# Designing a minibinder against UPF0225 protein VF_1604

The target is UPF0225 protein VF_1604, from Vibrionaceae.

Target sequence: MSKSNHCPCGTKKNYSVCCEPIHNNHSLAITPELLMRSRYSAHVKKLVQYIIDTYHPSCNAEEFREGIIDSVELDWRKLKVIASSLSKENANEGFVTFKATYSEDGQLHQLKECSRFVKEDGKWFYIDGDVE

Starting binder sequence: NRKEEAIELIRKVLQKFGTARVALHKYQIWKENGGKNLSEKDKIIAEAFLFLEKFFSEEEVKEILKRLQ

Folding the sequences together gives this model.
């Protein structure tokens, strides 16, 4: 059975019409959920610069480049988006709750996070998250 | 001071090894599993968190990590 070209982010669309356009043009992630999915698929595709560029500038993500390189080397297996919303008080702030699964040493591990995003200069950026 | 030393240690570790969310998750798994079968990298991460927890509550650690992402 051949493997599909499905986007790693779990939408069941081909990568070429799902996250790939966003990876080539960050501004196409027009919602917090689209940005979060594109950042997850960037981990699977090991697109380190895209991950850095989509952090809000205040995060100083370049200082963490080596850690980001290390994180994309994990065997990311699955993304499940649970919820997404915009702040009622500020439409330039949004939240996405998700579960991500990775495999290490023959075991599956699952983490859950509520990620916070801010819109600045017409683009969404990841800023921080609450890990459960 | 020692609180600042602990924050700087975890910052340096996270600049090199994984992201804050993954590092915290691995540390929590390690604590639940009684400290077994750590790679050298994961041992370095765990030691940094143990140092940090000498001075900060679990909630304070999560807040510190939010600022290091």
């Amino acid at each position: 059975m051949s493997k599909s070209n499905h986007c790693p982010c779990g939408t069941k669309k081909n990568y070429s019409v799902c996250c790939e356009p966003i990876h080539n043009n960050h501004s196409l992630a027009i919602t917090p959920e689209l940005l979060m999915r594109s950042r997850y698929s960037a981990h699977v595709k090991k697109l380190v610069q895209y991950i850095i560029d989509t952090y809000h500038p205040s995060c100083n993500a370049e200082e963490f480049r080596e850690g980001i390189i290390d994180s994309v080397e994990l065997d990311w297996r699955k993304l499940k988006v649970i919820a997404s919303s915009l702040s009622k008080e500020n439409a330039n702030e949004g939240f996405v709750t998700f579960k991500a699964t990775y495999s290490e040493d023959g075991q599956l591990h699952q983490l859950k996070e509520c990620s916070r995003f801010v819109k600045e200069d017409g683009k969404w950026f990841y800023i921080d998250g609450d890990v459960e | 001071n020692r609180k600042e030393e602990a924050i700087e240690l975890i910052r340096k570790v996270l600049q090199k090894f994984g992201t804050a969310r993954v590092a915290l998750h691995k540390y929590q798994i390690w604590k639940e599993n009684g400290g077994k079968n750590l790679s050298e990298k994961d041992k370095i991460i765990a030691e940094a968190f143990l140092f940090l927890e000498k001075f900060f509550s679990e909630e304070e650690v999560k807040e510190i990590l939010k600022r290091l992402q």

Every structure and binding effect here is predicted by computation rather than measured.

## Trial 1: L14A

Problem: Does the binder's L14A variant hold on to the target more tightly than the starting design, the current lead?

Solution: Seemingly not; its predicted grip loosens greatly. Leu14, in the binder's first helix, packs against the target's Phe64. Alanine is probably too short to cover that ring, and the variant has no reliable pose.

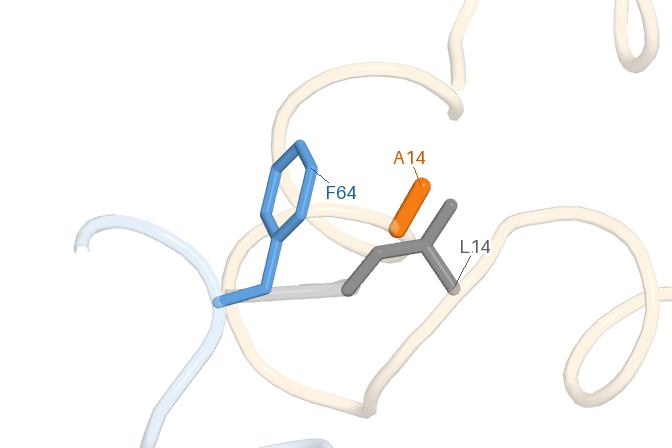
L14A beside the target's Phe64, with the old side chain in gray, the new one in orange and target residues in blue. Dashes in these pictures mark polar contacts in a single prediction; the description keeps to bonds found in a majority of the models.

## Trial 2: V22A

Problem: Is binding gained or reduced with V22A, in the binder's second helix?

Solution: Sharply reduced, the prediction says. Val22 rests on the target's Leu74 and Trp76. With alanine the binder's placement becomes uncertain, suggesting that this hydrophobic patch needs more than a methyl group.

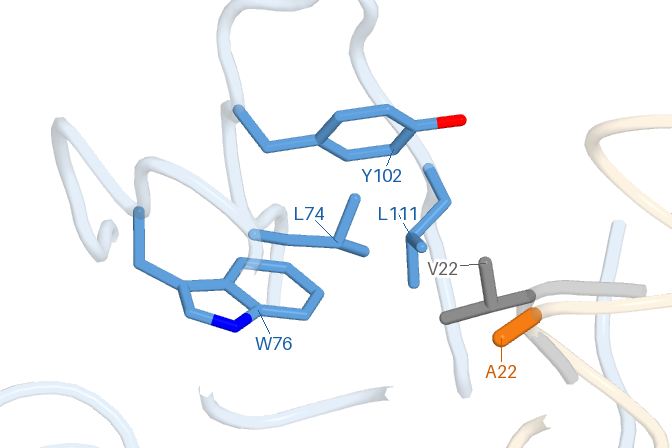
V22A, laid onto the earlier design's pose, with the target's Leu74, Trp76, Tyr102 and Leu111.

## Trial 3: L14K

Problem: Estimate whether L14K improves, impairs, or maintains binding.

Solution: It likely impairs predicted binding severely, and no dependable pose emerges. Lysine has the length that alanine lacks, but brings a charge to the target's Phe64. Together, the two variants suggest a need for nonpolar bulk here.

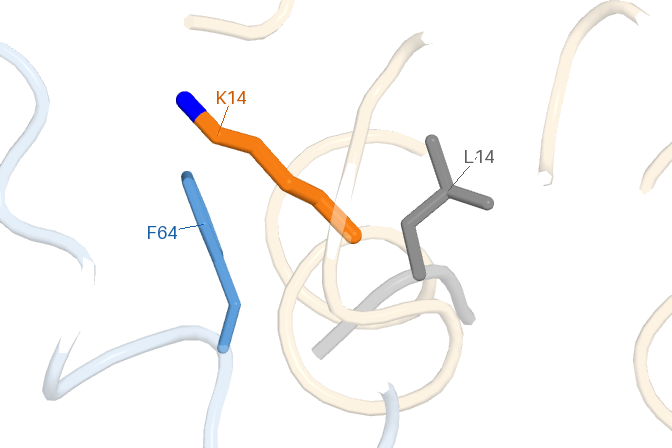
L14K beside the target's Phe64.

## Trial 4: R11A

Problem: Does the R11A variant, changed in the first helix, hold on more tightly?

Solution: Seemingly not; its modelled grip loosens. The binder's Arg11 only grazes the target's Phe64, yet the variant cannot be placed with confidence. So faint a contact does not explain the loss.

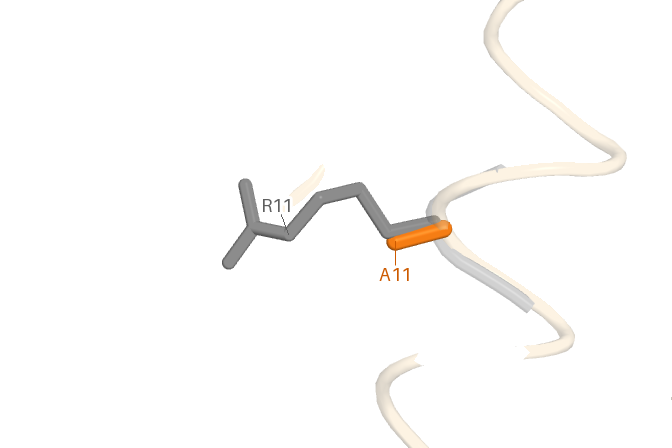
R11A, with no target residue close enough to be drawn.

## Trial 5: Q15V

Problem: Is binding gained or reduced with Q15V, also in the first helix?

Solution: Reduced, by prediction. The binder's Gln15 packs on the target's Phe64, and its backbone hydrogen-bonds to that of the target's Gly67. Valine, shorter and less suited to helices, may disturb both, though the pose is too uncertain to tell.

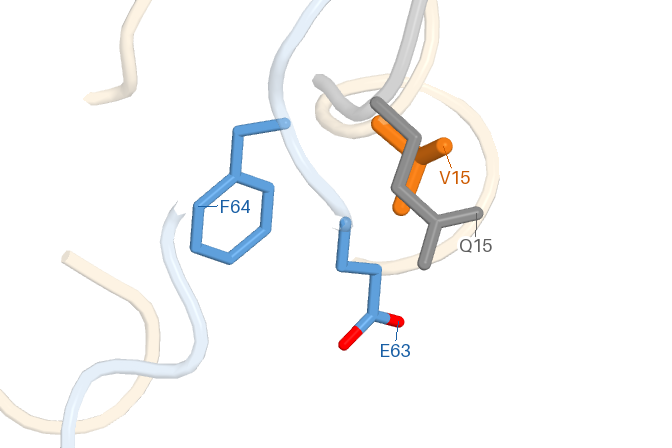
Q15V near the target's Glu63 and Phe64.

## Trial 6: G18P

Problem: Estimate whether G18P, in the loop after the first helix, improves, impairs, or maintains binding.

Solution: It is expected to impair binding badly. The backbone of the binder's Gly18 hydrogen-bonds to the target's Asp70. Proline has no amide hydrogen to donate and stiffens the backbone; either could explain why no convincing pose remains.

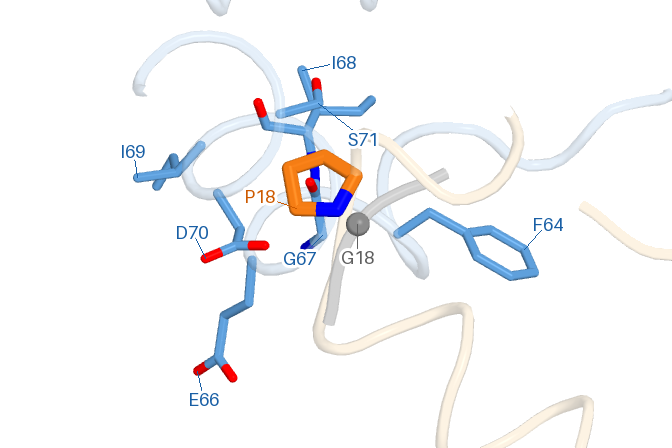
G18P, laid onto the earlier design's pose, with target residues including Phe64, Gly67 and Asp70.

## Trial 7: K26L

Problem: Does the K26L variant, changed in the second helix, hold on more tightly?

Solution: Seemingly not; its computed grip is far looser. The binder's Lys26 forms a salt bridge with the target's Glu104. Leucine cannot pair with a carboxylate, which plausibly accounts for the unsettled pose.

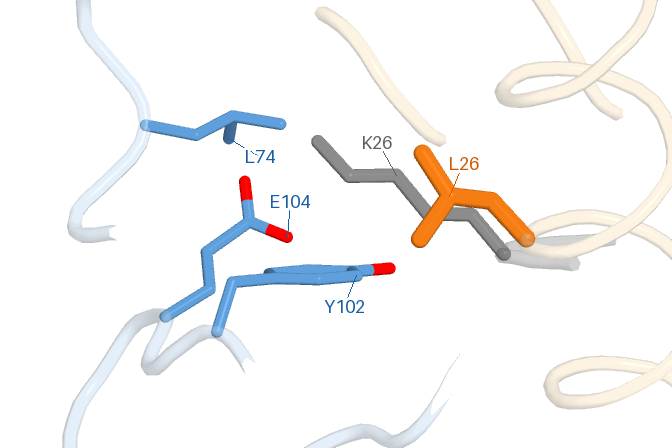
K26L with the target's Leu74, Tyr102 and Glu104.

## Trial 8: Q28L

Problem: Is binding gained or reduced with Q28L, further along the second helix?

Solution: Gained, by a large predicted margin. Glutamine and leucine both merely brush the target's Glu132, so the local contact does not explain it.

The differences lie elsewhere. The binder's Arg11 gains a salt bridge with the target's Glu63, and its Thr19 and Arg21 now pack on the target's Ile68 and Gly129, respectively. Arg21 loses its salt bridge with the target's Glu113, and the binder's Val22 leaves the target's Leu74. Leucine may steady the helix and shift how it sits. This variant becomes the current lead, and the following changes build on it.

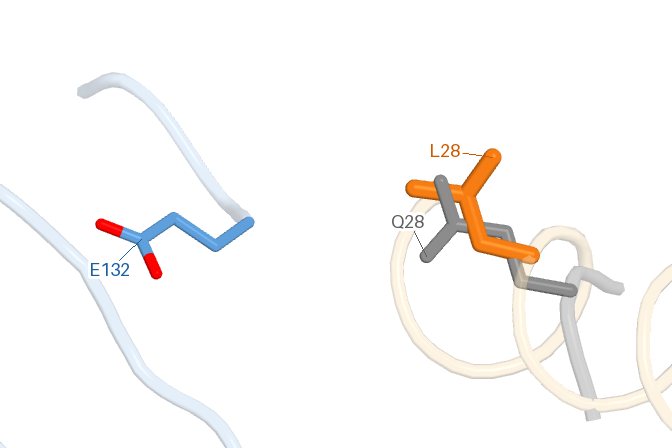
Q28L near the target's Glu132.

## Trial 9: R21K

Problem: Estimate whether R21K, in the second helix, improves, impairs, or maintains binding.

Solution: It likely impairs modelled binding greatly. The binder's Arg21 packs on the target's Glu113, Gly129 and Val131 and hydrogen-bonds to its Tyr126. Lysine keeps Gly129 and Val131 but loses Glu113 and Tyr126. Elsewhere, the binder's Val22 regains Leu74, while its Arg11 loses Glu63. Preserving the charge is apparently not enough.

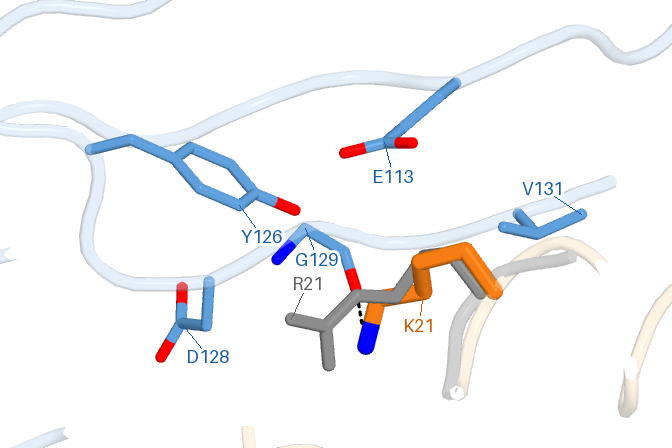
R21K with the target's Glu113, Tyr126, Gly129 and Val131.

## Trial 10: Q15A

Problem: Does the Q15A variant hold on more tightly?

Solution: Seemingly not; its predicted grip slackens a great deal. In the current lead, Gln15 hydrogen-bonds to the target's Glu63, packs on Glu63 and Phe64, and keeps its backbone bond to Gly67. Alanine hardly reaches these residues, and contacts rearrange around the binder's Arg11, Arg21, Val22 and Lys26. Since both alanine and valine fall short, glutamine's reach and polar tip probably matter.

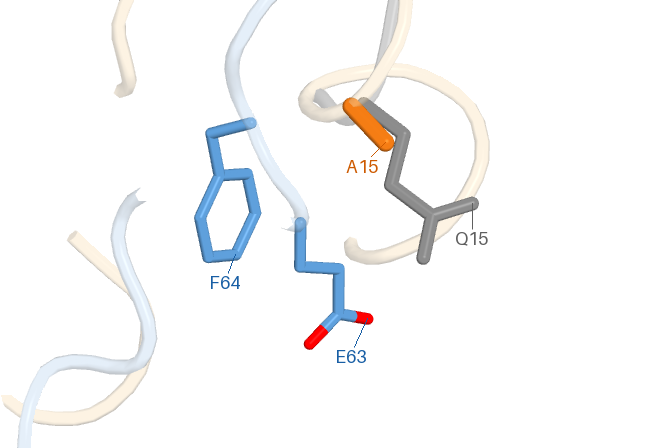
Q15A near the target's Glu63 and Phe64.

## Trial 11: L24K

Problem: Is binding gained or reduced with L24K, in the second helix?

Solution: Reduced, in the computation. Either side chain only skims the target's Val131, so the effect may be indirect. The binder's Leu28 and Ile29 gain packing on the target's Glu132 and His109, respectively, but its Lys26 slips off the target's Tyr102 and its Lys66 loses a salt bridge with the target's Asp130.

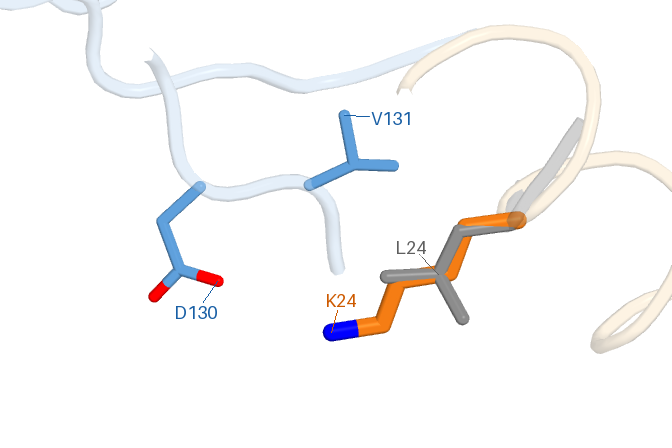
L24K near the target's Asp130 and Val131.

## Trial 12: K66L

Problem: Estimate whether K66L, in the binder's fourth helix, improves, impairs, or maintains binding.

Solution: It likely impairs predicted binding heavily. Lys66 packs on the target's Asp128 and forms a salt bridge with its Asp130. Leucine keeps the packing without the bridge, which points to charge as the important feature beside this acidic strand.

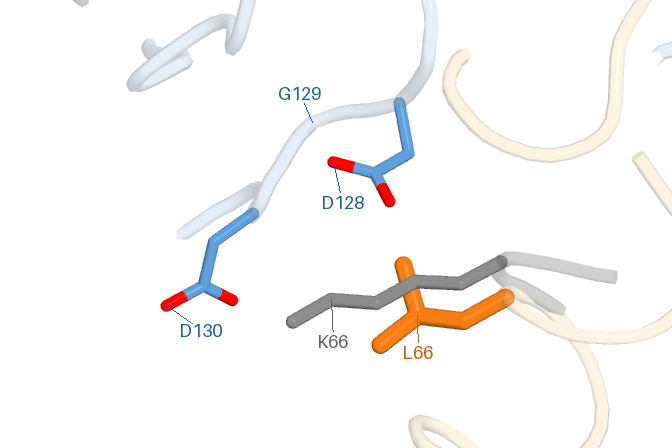
K66L with the target's Asp128, Gly129 and Asp130.

## Trial 13: K66W

Problem: Does the K66W variant hold on more tightly?

Solution: Seemingly not; its modelled grip is much weaker. Tryptophan packs on the target's Asp128 and hydrogen-bonds to it, but cannot replace the salt bridge with Asp130. The binder's Arg11 also loses Glu63, while its Arg21 leaves Gly129 and nears the target's like-charged Arg39, which may add to the cost.

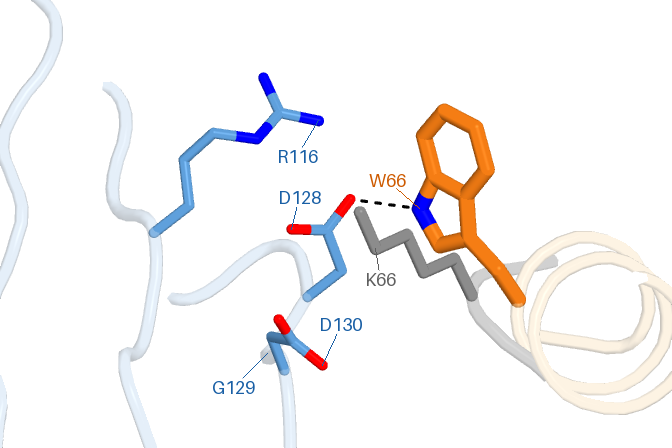
K66W with the target's Arg116, Asp128, Gly129 and Asp130.

## Trial 14: K16Y

Problem: Is binding gained or reduced with K16Y, in the first helix?

Solution: Reduced, according to the prediction. The binder's Lys16 lightly touches the target's Glu66, Gly67 and Asp70, whereas tyrosine packs on Glu66. That added packing does not explain the decline; perhaps lysine's loose attraction to the nearby acids is worth more.

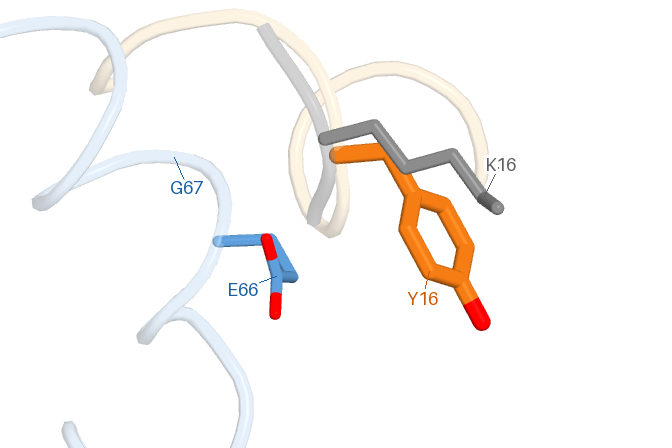
K16Y near the target's Glu66 and Gly67.

## Trial 15: K66Y

Problem: Estimate whether K66Y improves, impairs, or maintains binding.

Solution: A large impairment is predicted. Tyrosine packs on the target's Gly129 and Asp130 and hydrogen-bonds to both, reaching Gly129 through its backbone. Yet the Asp130 salt bridge is gone, as is the one from the binder's Arg11 to Glu63. Leucine, tryptophan and tyrosine all lack lysine's positive charge, the likeliest common cause.

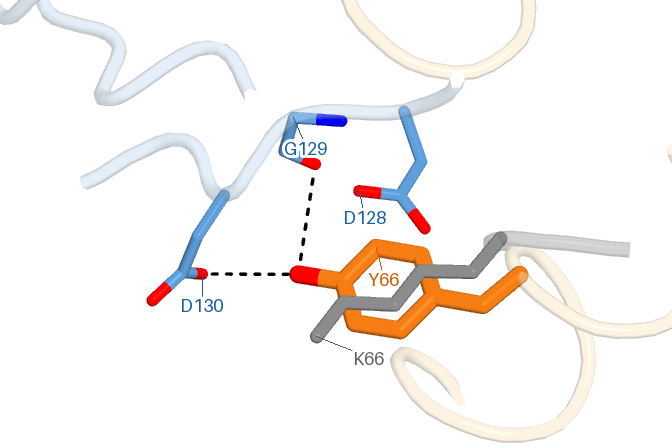
K66Y with the target's Asp128, Gly129 and Asp130.

## Trial 16: H25V

Problem: Does the H25V variant, changed in the second helix, hold on more tightly?

Solution: Seemingly not; its computed grip loosens. The binder's His25 hydrogen-bonds to the target's Tyr102 and packs on both Tyr102 and Leu111. Valine retains only Leu111, and other contacts shift, with the binder's Lys26 also leaving Tyr102. A ring that can both pack and hydrogen-bond appears to suit this spot.

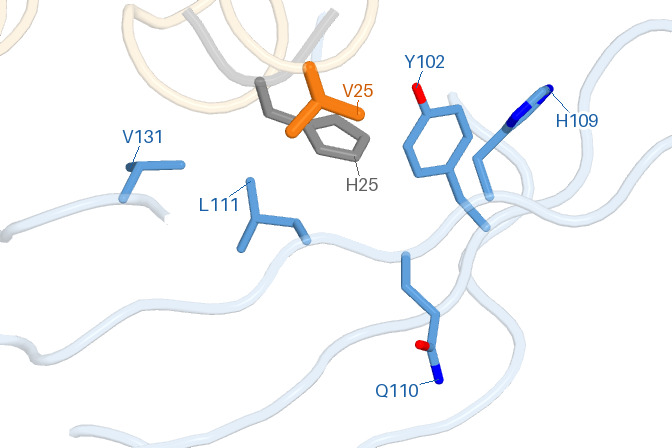
H25V with target residues including Tyr102, Gln110 and Leu111.

## Trial 17: K26Y

Problem: Is binding gained or reduced with K26Y?

Solution: Greatly reduced in the model, with no trustworthy pose. In the current lead, Lys26 lies against the target's Leu74 and Tyr102 while pairing with its Glu104. Tyrosine, like leucine earlier, offers packing surface without charge, so the salt bridge again looks important.

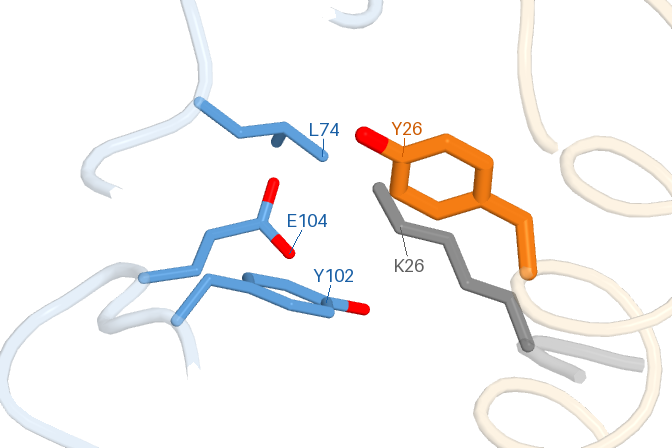
K26Y with the target's Leu74, Tyr102 and Glu104.

## Trial 18: K36R

Problem: Estimate whether K36R, in a binder loop, improves, impairs, or maintains binding.

Solution: It likely maintains predicted binding. Neither side chain makes lasting contact with the target, and the charge is preserved. The binder's Arg21 loses its packing on the target's Gly129 at no apparent cost. The current lead stays, with Lys36.

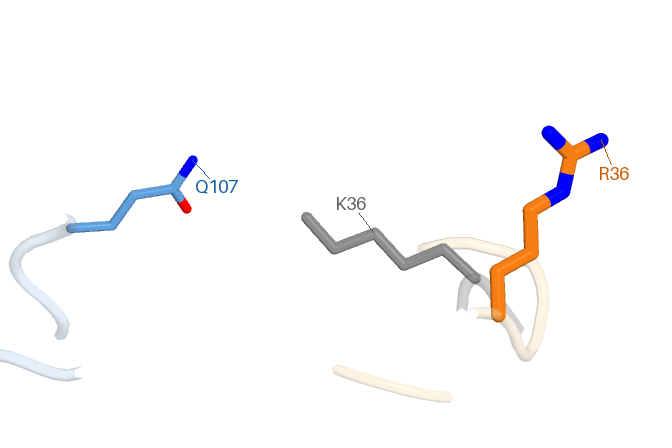
K36R near the target's Gln107.

## Trial 19: R21S

Problem: Does the R21S variant hold on more tightly?

Solution: Seemingly yes; its predicted grip tightens. Serine gives up arginine's packing and its hydrogen bond to the target's Tyr126, but hydrogen-bonds to the target's Glu113. The binder's Val22 regains Leu74, while its Arg11 loses Glu63 and its Lys26 leaves Tyr102.

Lysine at this position also restores the Leu74 contact, so that alone cannot explain the gain. Arginine and serine both engage Glu113 and lysine does not, suggesting that this contact counts for more than charge or size. The change is kept.

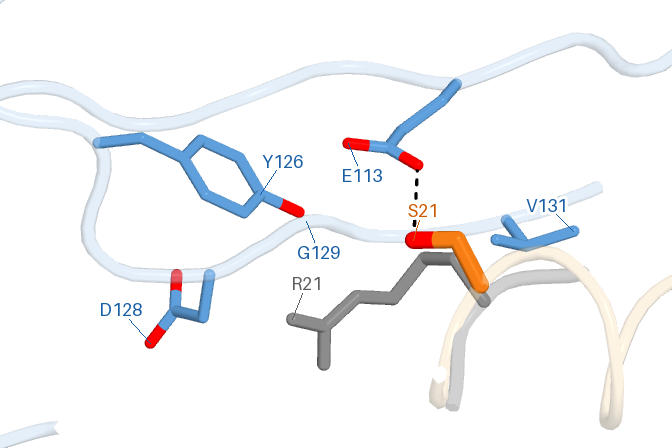
R21S with the target's Glu113, Tyr126, Gly129 and Val131.

## What this target wants from a binder

The best design overall is R21S/Q28L. It is predicted to bind far better than the starting design, and its modelled interface is well defined.

Final binder sequence: NRKEEAIELIRKVLQKFGTASVALHKYLIWKENGGKNLSEKDKIIAEAFLFLEKFFSEEEVKEILKRLQ

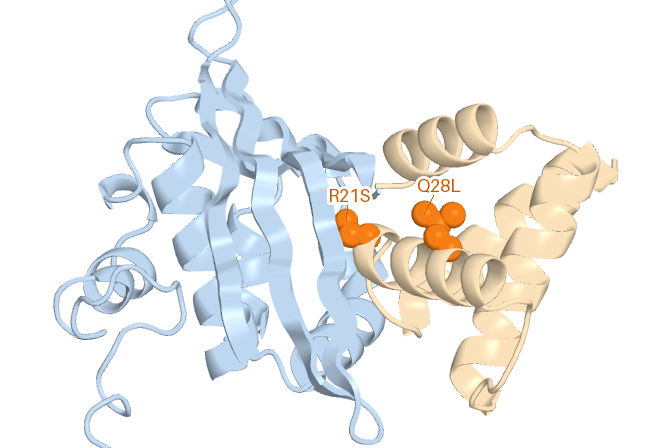
The final complex, with the target in pale blue, the binder in pale orange and the side chains that differ from the start as orange spheres.

Along the target's helix, the predictions favor a bulky nonpolar residue at binder position 14 and glutamine at 15, both against the target's Phe64. They also favor glycine at 18, whose backbone bonds to the target's Gly67 and Asp70.

On the binder's second helix, they favor a small hydrogen-bonding serine at 21 for the target's Glu113, valine at 22 for its Leu74 and Trp76, and histidine at 25 for its Tyr102 and Leu111. Leucine is preferred at 24 and 28, although neither makes much direct contact.

The target's acids appear to want positive partners: the binder's Lys26 for Glu104 and Lys66 for Asp130. The binder's Lys41 pairs similarly with Asp70, though no trial tests it.

The predictions argue against shrinking binder positions 14, 15, 22 or 25, placing lysine at 14, 21 or 24, putting proline at 18, or removing the positive charge at 11, 16, 26 or 66. In these models, extra packing or neutral hydrogen bonds do not make up for losing the salt bridge to the target's Asp130.